# Designing an antibody Fv against the copper chaperone CopZ

The target is the copper chaperone CopZ from Planococcaceae.

Target sequence (residues unprefixed below): MIQPIKLHVEGMTCGHCVKAVHDRVKAFDAVDEVDVHLETGEVDIEFDPEAVEIREIIAAIEDEGYKVKTF

Starting Fv (heavy chain H: and light chain L:, each numbered sequentially): VH: QVQLVQSGAEVKKPGASVKVSCKASGYTFTGNFLHWVRQAPGQGLEWIGKIDTSDGETHFNQKFEDRATLTVDRSTSTVYMELSSLRSEDTAVYYCAKRKYFAPAYWGQGTTVTVSS VL: DIQMTQSPSSLSASVGDRVTITCRTSGNINLQVAWYQQKPGKAPKLLIYNAKNLADAVPSRFSGSGSGTDYTLTISSLQPEDFATYYCQHKYRRSWTFGGGTKVEIK

Backbone model:
Amino acid sequence: MIQPIKLHVEGMTCGHCVKAVHDRVKAFDAVDEVDVHLETGEVDIEFDPEAVEIREIIAAIEDEGYKVKTF
Amino acid sequence: QVQLVQSGAEVKKPGASVKVSCKASGYTFTGNFLHWVRQAPGQGLEWIGKIDTSDGETHFNQKFEDRATLTVDRSTSTVYMELSSLRSEDTAVYYCAKRKYFAPAYWGQGTTVTVSS
Amino acid sequence: DIQMTQSPSSLSASVGDRVTITCRTSGNINLQVAWYQQKPGKAPKLLIYNAKNLADAVPSRFSGSGSGTDYTLTISSLQPEDFATYYCQHKYRRSWTFGGGTKVEIK
């Protein structure tokens, strides 16, 4: 069942950063859709939590050099 | 603020094509989708399709899949919707919309397309 | 393919009434429902997203509820400015569908 989640990602400063995060998250087969909002640092994701854990997606974003805020 | 400005009204004959533009401003254009929705006179809303402004990926309502084309010009922050083989039932107001929370939330002013012989 | 049936198609109500509009889907869409208000000559306005969440600047008299295949928009105390047509909209995976609309007339 597809589940929406909102992440806050620090360190995105330009359109290249947006594309890097967007493409990396979209590459997960279990991710249906992703919207990246540079102005707020928000990343909206729809994914299948039975096929991937959100921690894997977070790790992929952090591997790109960005920090996912936990609260 | 998010702003979507669409091209002006069009009058077309059956069998022609129409291309409507939607210029976005007030936010980072890439990283999200723009939607197209139409509304025939006195009728409800009908989703046409959407385009990912980052890579140009498109998804369509099956009804329009063989006649609609969506394209993006990132250098001008503009998306285009082209509908071919027009018929009188394609007469409608056509909207572009930016989504928020995965729902179309910020709407253009609409473009009236009239198809008549 | 998921069908969406919105009811009623129209209703009349008085200022202060509680108004309920429903959408029913042919399959479970897991809260992927939005609600819109549209006044004549205007673009739709997003009221509710993800079935239950109020959009920005939407009055608290509007609420959304439901799960599975049954979803409801409620206006707790109808105001004169609330006469409009209301649409539910579902998304399933990468496709969107609007309901047929409910015209709310104040009488």

All structures here, and every gain, loss or neutral effect on binding, are computed rather than measured.

## Step 1: H:Lys100→Met

The starting Fv is the first template, the design against which a change is judged. What does methionine do at H:100 in CDR-H3?

Result: The change is predicted to improve binding and enters the template. Lysine has no stable target contact, whereas methionine packs against His37, so a flexible, uncharged chain seems to suit this strand. H:Lys98 also gains a hydrogen bond to His37, while H:Phe102 loses contact with Ile45.

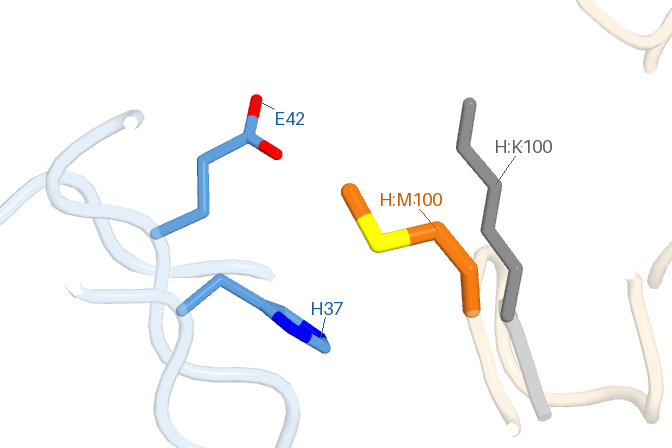
H:Lys100→Met near His37 and Glu42, with the old side chain gray, the new one orange and target residues blue. These views use one predicted model apiece and draw its polar contacts as dashes; some don't hold up in repeat predictions, and the text doesn't count them.

## Step 2: H:Phe102→Asn

What happens when this CDR-H3 ring becomes a small amide?

Result: Predicted binding is greatly impaired, and phenylalanine stays. Its ring lies across Pro4, Ile5, Asp44 and Glu46 on the target's sheet. The asparagine variant cannot be placed reliably on the target, suggesting that this broad nonpolar contact helps anchor the Fv.

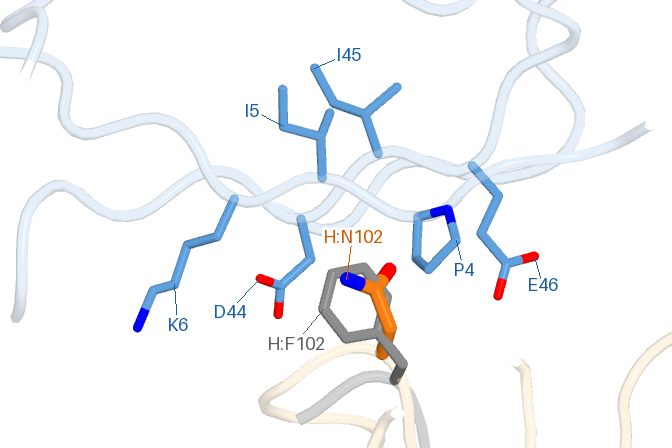
H:Phe102→Asn with Pro4, Ile5, Asp44 and Glu46.

## Step 3: H:Gly31→Leu + H:Phe102→Tyr

How does a leucine in CDR-H1 combine with a tyrosine in CDR-H3?

Result: The pair is predicted to impair binding severely and is dropped. No dependable binding arrangement emerges. In the template, H:Gly31 forms a backbone-to-backbone hydrogen bond with Val36, an approach that leucine might obstruct. Tyrosine's hydroxyl might instead upset the ring's packing; the two effects cannot be separated.

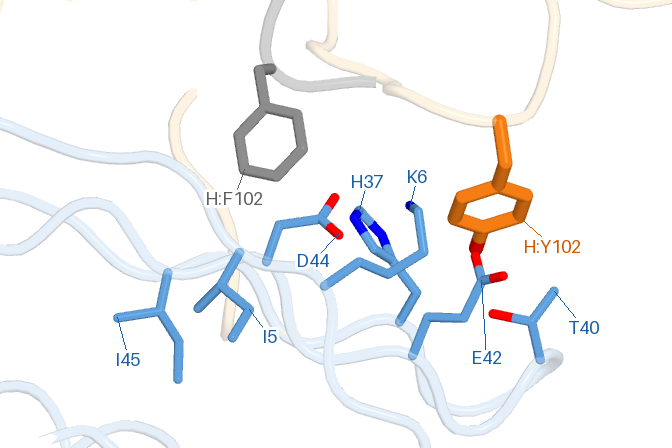
H:Phe102→Tyr, with the variant laid onto the template's pose, near Ile5, Lys6, Asp44 and Ile45.

## Step 4: H:Tyr101→Asn

What does asparagine do in place of the neighbouring CDR-H3 ring?

Result: Binding is predicted to improve, and H:Asn101 joins the template. Tyrosine only grazes Asp44. Asparagine hydrogen-bonds to Lys6 and, through its backbone, to Asp44, so a compact polar group appears to fit this charged spot better. The gain comes despite a lost salt bridge between L:Arg93 and Asp32.

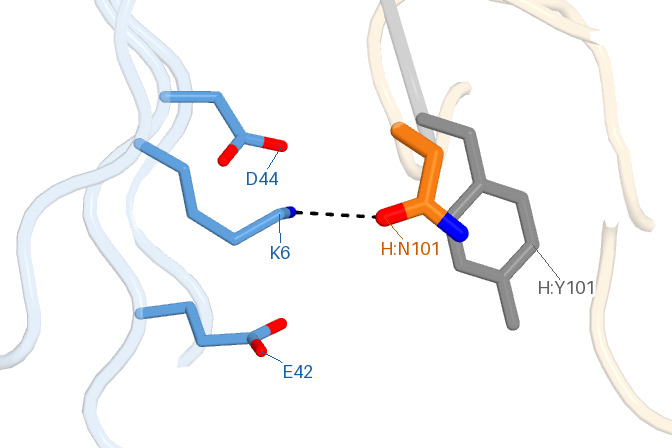
H:Tyr101→Asn with Lys6, Glu42 and Asp44.

## Step 5: H:Phe33→Leu + L:Ile29→Thr

What follows from smaller side chains in both CDR-H1 and CDR-L1?

Result: Together they are predicted to improve binding, and both carry forward. Leucine keeps phenylalanine's packing against Glu33 and backbone hydrogen bond to Asp35. Neither residue at L:29 holds a target contact. H:Arg99 gains a salt bridge to Glu46, but neither change can be credited alone.

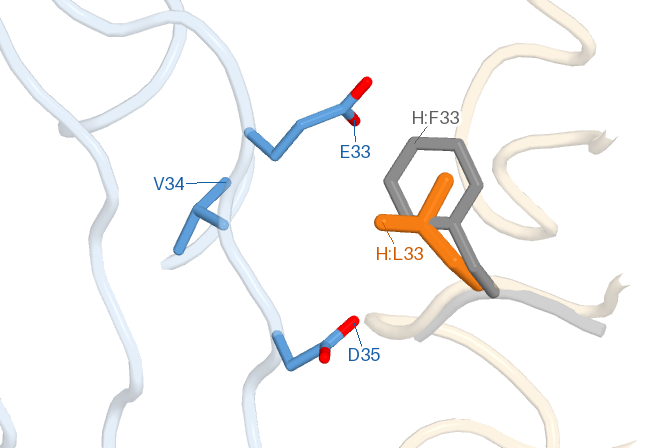
H:Phe33→Leu with Glu33, Val34 and Asp35.

## Step 6: H:Thr30→Ile

What if this CDR-H1 threonine trades its hydroxyl for more hydrocarbon?

Result: Predicted binding is essentially unchanged, and the template stands. Threonine brushes Val18 and Val36; isoleucine adds only a glancing contact with Lys19. New hydrogen bonds from H:Ser54 to Lys19, His22 and Asp23 bring no evident benefit.

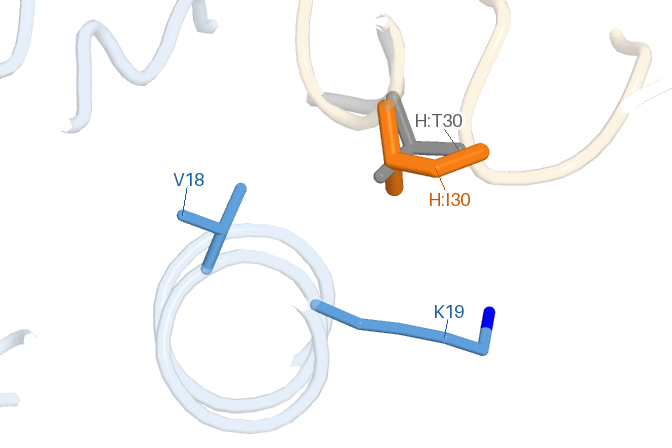
H:Thr30→Ile with Val18 and Lys19.

## Step 7: L:Trp96→Met

How does methionine compare with tryptophan in CDR-L3?

Result: Methionine is predicted to improve binding and becomes part of the template. Neither side chain has a lasting target contact, so contacts do not explain the gain. An indirect effect on loop shape or chain pairing is possible.

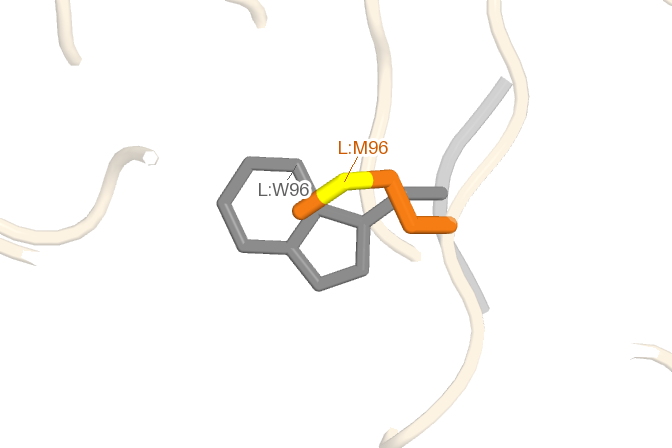
L:Trp96→Met, with no target residue close enough to be drawn.

## Step 8: H:Thr30→Ile

How does the same CDR-H1 change behave in the updated template?

Result: Again the prediction is neutral, and threonine remains. Faint contacts with Gly15, Val18 and Val36 give way to faint ones with Val18, Lys19 and Val36. Hydrogen bonds appear from H:Asn32 to His37 and from the H:Ser54 backbone to Lys19, without a net gain.

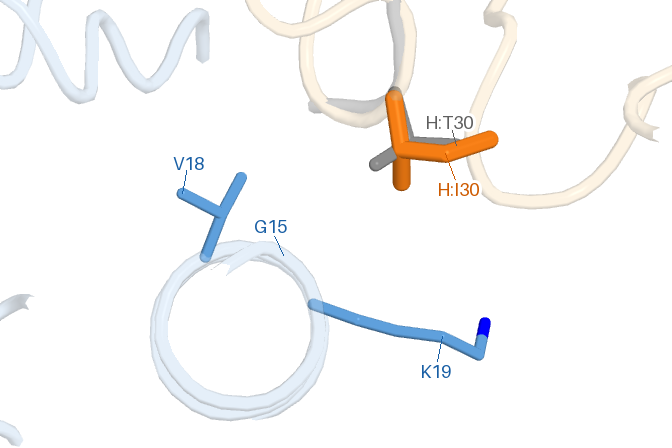
H:Thr30→Ile with Gly15, Val18 and Lys19.

## Step 9: L:Leu31→Asn

What does a polar side chain do at this CDR-L1 position?

Result: It leaves predicted binding about level and is not adopted. Neither leucine nor asparagine engages the target consistently.

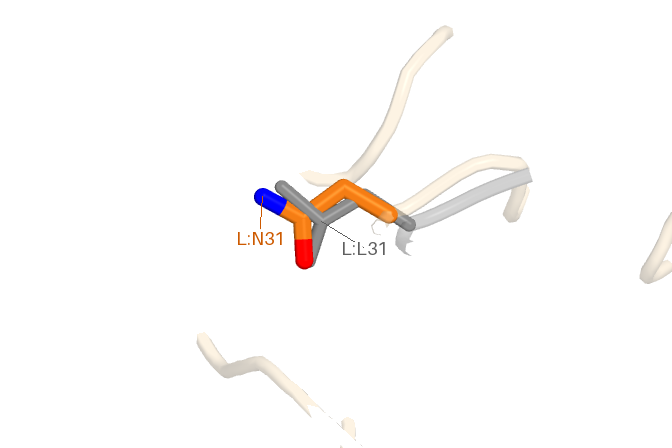
L:Leu31→Asn, with no target residue within drawing range.

## Step 10: H:Ser54→Asp + L:Arg94→Ser

What comes of adding an acid to CDR-H2 while removing a base from CDR-L3?

Result: The combination is predicted to impair binding and is set aside. H:Asp54 keeps serine's packing against His22, adding a hydrogen bond there and a salt bridge to Lys19, but sits near the like-charged Asp23. L:Arg94 holds Asp32 through packing, a salt bridge and a hydrogen bond to its backbone, whereas serine merely skims Akin-charged Glu33. Repulsion, the lost grip or both could be responsible.

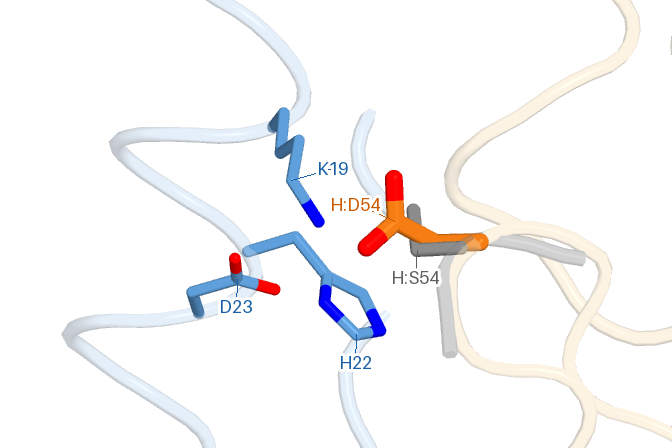
H:Ser54→Asp with Lys19, His22 and Asp23.

## Step 11: H:Glu57→Asp + L:Asn28→Leu

How does a shorter CDR-H2 acid fare alongside a leucine in CDR-L1?

Result: No clear shift in binding is predicted, so neither is kept. Aspartate preserves the salt bridge to Lys26, suggesting that either acid can reach it. Leucine gives up asparagine's packing against Met1 at no apparent cost to the pair.

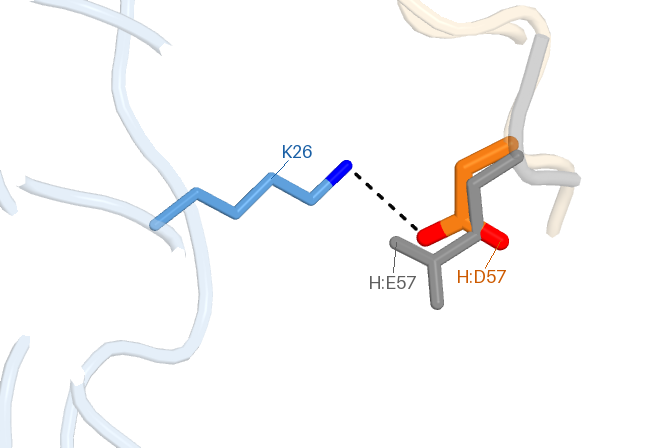
H:Glu57→Asp with Lys26.

## Step 12: H:Leu33→Phe

What happens when phenylalanine returns to CDR-H1?

Result: Binding is predicted to stay much the same, and leucine remains. Both pack against Glu33 and make the backbone hydrogen bond to Asp35, while L:Arg94 replaces H:Arg99 in packing against Glu33. This hints that leucine alone does not explain step 5, although the template has since changed.

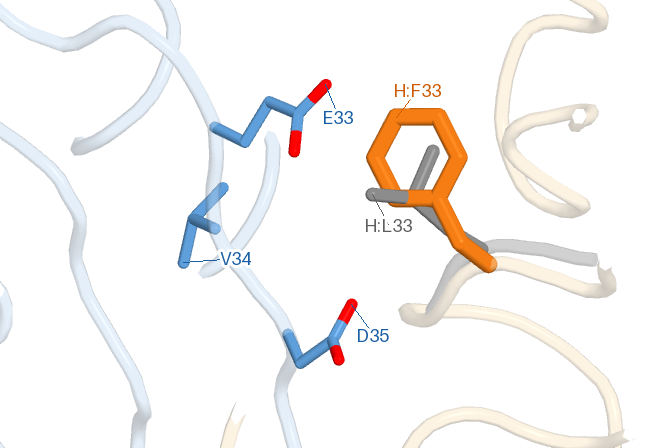
H:Leu33→Phe with Glu33, Val34 and Asp35.

## Step 13: H:Glu57→Pro

What is the effect of proline at this CDR-H2 position?

Result: Proline is predicted to impair binding, so glutamate stays. The salt bridge to Lys26 dwindles to a slight touch, and H:Asp55 ends up near the like-charged Asp23. With aspartate tolerated in step 11, the lost charge is a plausible cause, though proline may also distort the loop.

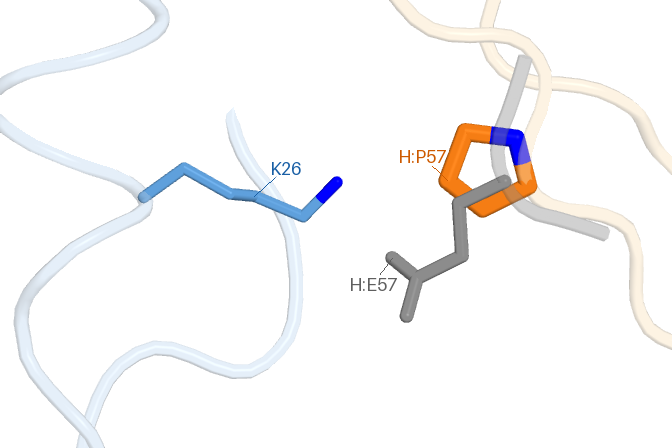
H:Glu57→Pro with Lys26.

## Step 14: H:Leu33→Arg

What does a positive charge do at this CDR-H1 position?

Result: The predicted effect is neutral, and the template is retained. Arginine still packs against Glu33, forms salt bridges with Glu33 and Asp35, and hydrogen-bonds to the Val34 backbone, while L:Gln32 gains packing against Pro4. However, the backbone hydrogen bond to Asp35 disappears and the new charge approaches Lys26, which may cancel the gains.

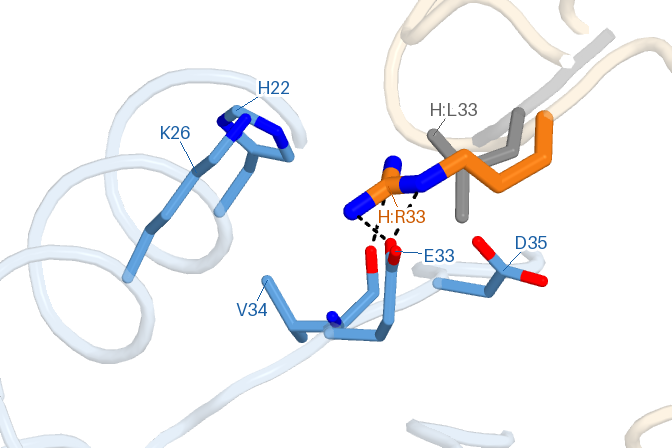
H:Leu33→Arg with Lys26, Glu33, Val34 and Asp35.

## Step 15: L:Asn30→Thr

How does threonine compare with asparagine here in CDR-L1?

Result: Predicted binding holds steady, and asparagine is kept. Both pack against Met1 and hydrogen-bond to the Ile2 backbone. Threonine adds packing against Ile2, and L:Arg93 against Asp32, while L:Asn28 loses Met1. Either small polar residue seems adequate.

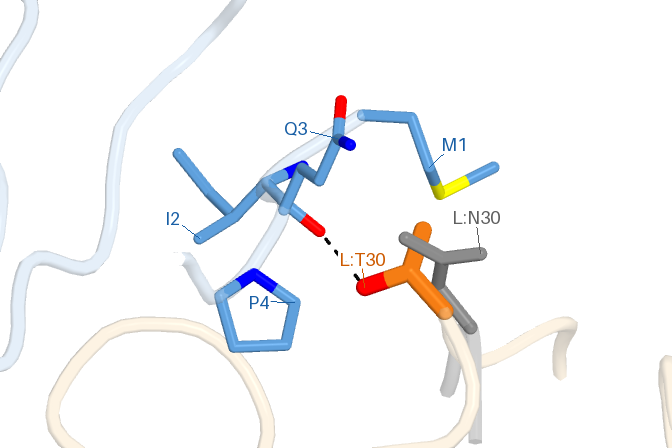
L:Asn30→Thr with Met1, Ile2, Gln3 and Pro4.

## Step 16: H:Phe102→Ala

What if this CDR-H3 side chain shrinks to a methyl group?

Result: The change is predicted to impair binding and is discarded. Alanine loses Pro4 and Ile5 and scarcely reaches Asp44 and Glu46. Together with step 2, this suggests that the site needs nonpolar bulk.

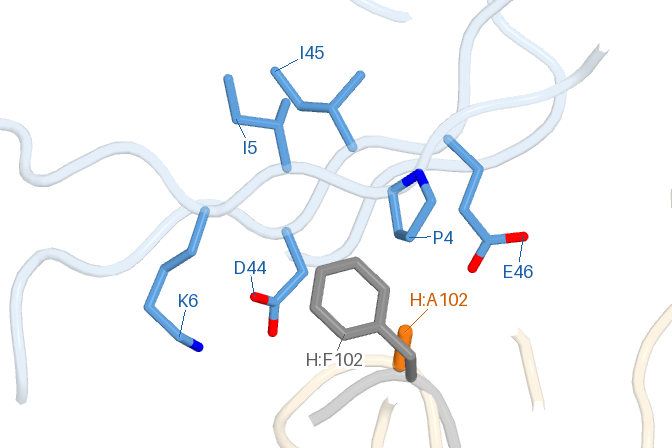
H:Phe102→Ala with Pro4, Ile5, Asp44 and Glu46.

## Step 17: H:Arg99→Glu

What does reversing this CDR-H3 charge do?

Result: Binding is predicted to be about the same, and arginine stays. Salt bridges to Glu33, Asp35 and Glu46 all become like-charge encounters. H:Asn32 gains a hydrogen bond to Asp35, H:Leu33 swaps its backbone bond there for packing, and H:Asp55 packs against His22. These small shifts do not readily explain why the reversal is tolerated.

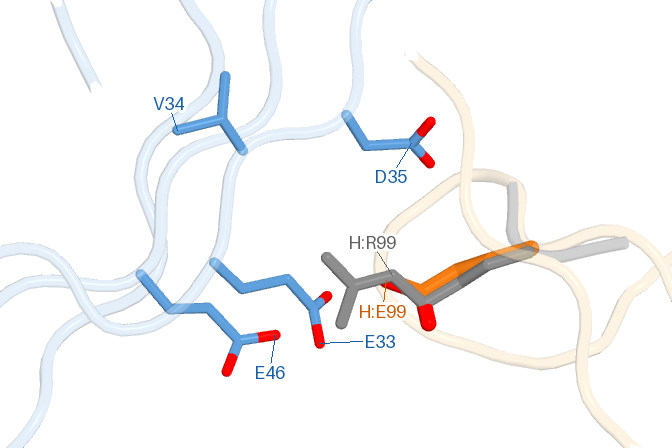
H:Arg99→Glu with Glu33, Asp35 and Glu46.

## Step 18: H:Thr30→Ser

What if this CDR-H1 threonine loses its methyl group?

Result: The change makes no appreciable difference to predicted binding and is not taken up. Serine still brushes Val18 and Val36 but not Gly15, and L:Asn28 loses its packing against Met1. As with isoleucine, the position seems too peripheral to matter much.

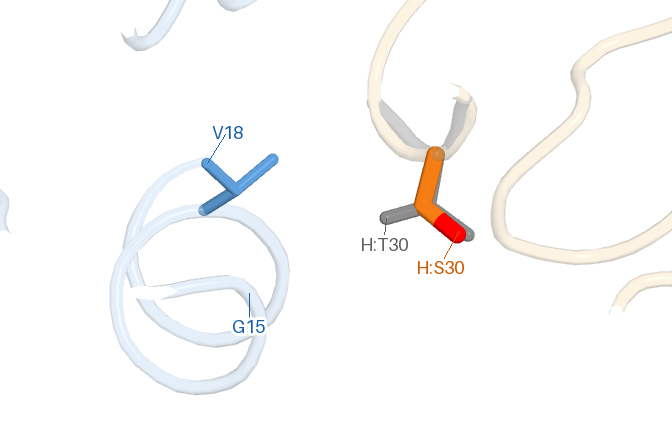
H:Thr30→Ser with Gly15 and Val18.

## The resulting design

The best design is the template from step 7, carrying H:Phe33→Leu + H:Lys100→Met + H:Tyr101→Asn + L:Ile29→Thr + L:Trp96→Met. It is predicted to bind far better than the starting Fv, with a confidently modelled interface.

Final sequence: VH: QVQLVQSGAEVKKPGASVKVSCKASGYTFTGNLLHWVRQAPGQGLEWIGKIDTSDGETHFNQKFEDRATLTVDRSTSTVYMELSSLRSEDTAVYYCAKRMNFAPAYWGQGTTVTVSS VL: DIQMTQSPSSLSASVGDRVTITCRTSGNTNLQVAWYQQKPGKAPKLLIYNAKNLADAVPSRFSGSGSGTDYTLTISSLQPEDFATYYCQHKYRRSMTFGGGTKVEIK

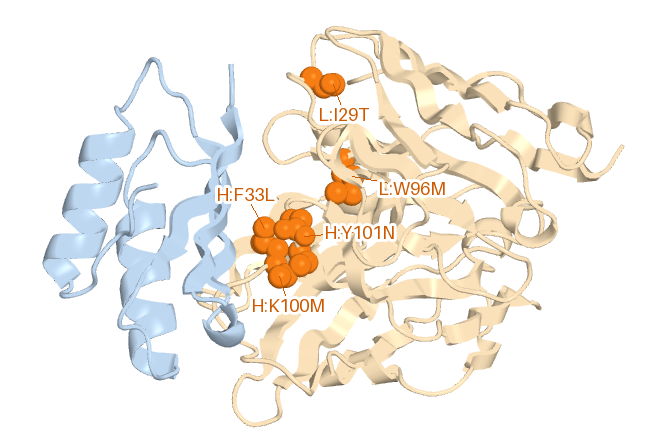
The whole final complex, with the target pale blue, the binder pale orange and side chains that differ from the start as orange spheres.

## What CopZ wants from a binder

The predictions favor a CDR-H3 matched to the target's sheet: methionine at H:100 against His37, a small polar residue at H:101 for Lys6, and phenylalanine at H:102 across Pro4, Ile5, Asp44 and Glu46. Methionine is also favored at L:96, for reasons the contacts leave open.

Around this core, the modelled interface uses the H:Gly31 and H:Leu33 backbones to bond with Val36 and Asp35, and H:Thr28 to hold Leu38 and Glu39. Acids at H:52, H:55 and H:57 surround Lys26. Basic residues at H:50, H:99, L:91, L:93 and L:94 meet the acidic patch of Asp32, Glu33, Asp35 and Glu46. Salt bridges alone are an uncertain guide, since adding them at H:33 and removing them at H:99 are both predicted to be neutral.

The predictions leave latitude at H:30, H:33, L:30 and L:31. They disfavor small residues at H:102 and proline at H:57. They also disfavor H:Gly31→Leu + H:Phe102→Tyr and H:Ser54→Asp + L:Arg94→Ser, although those verdicts apply only to the pairs.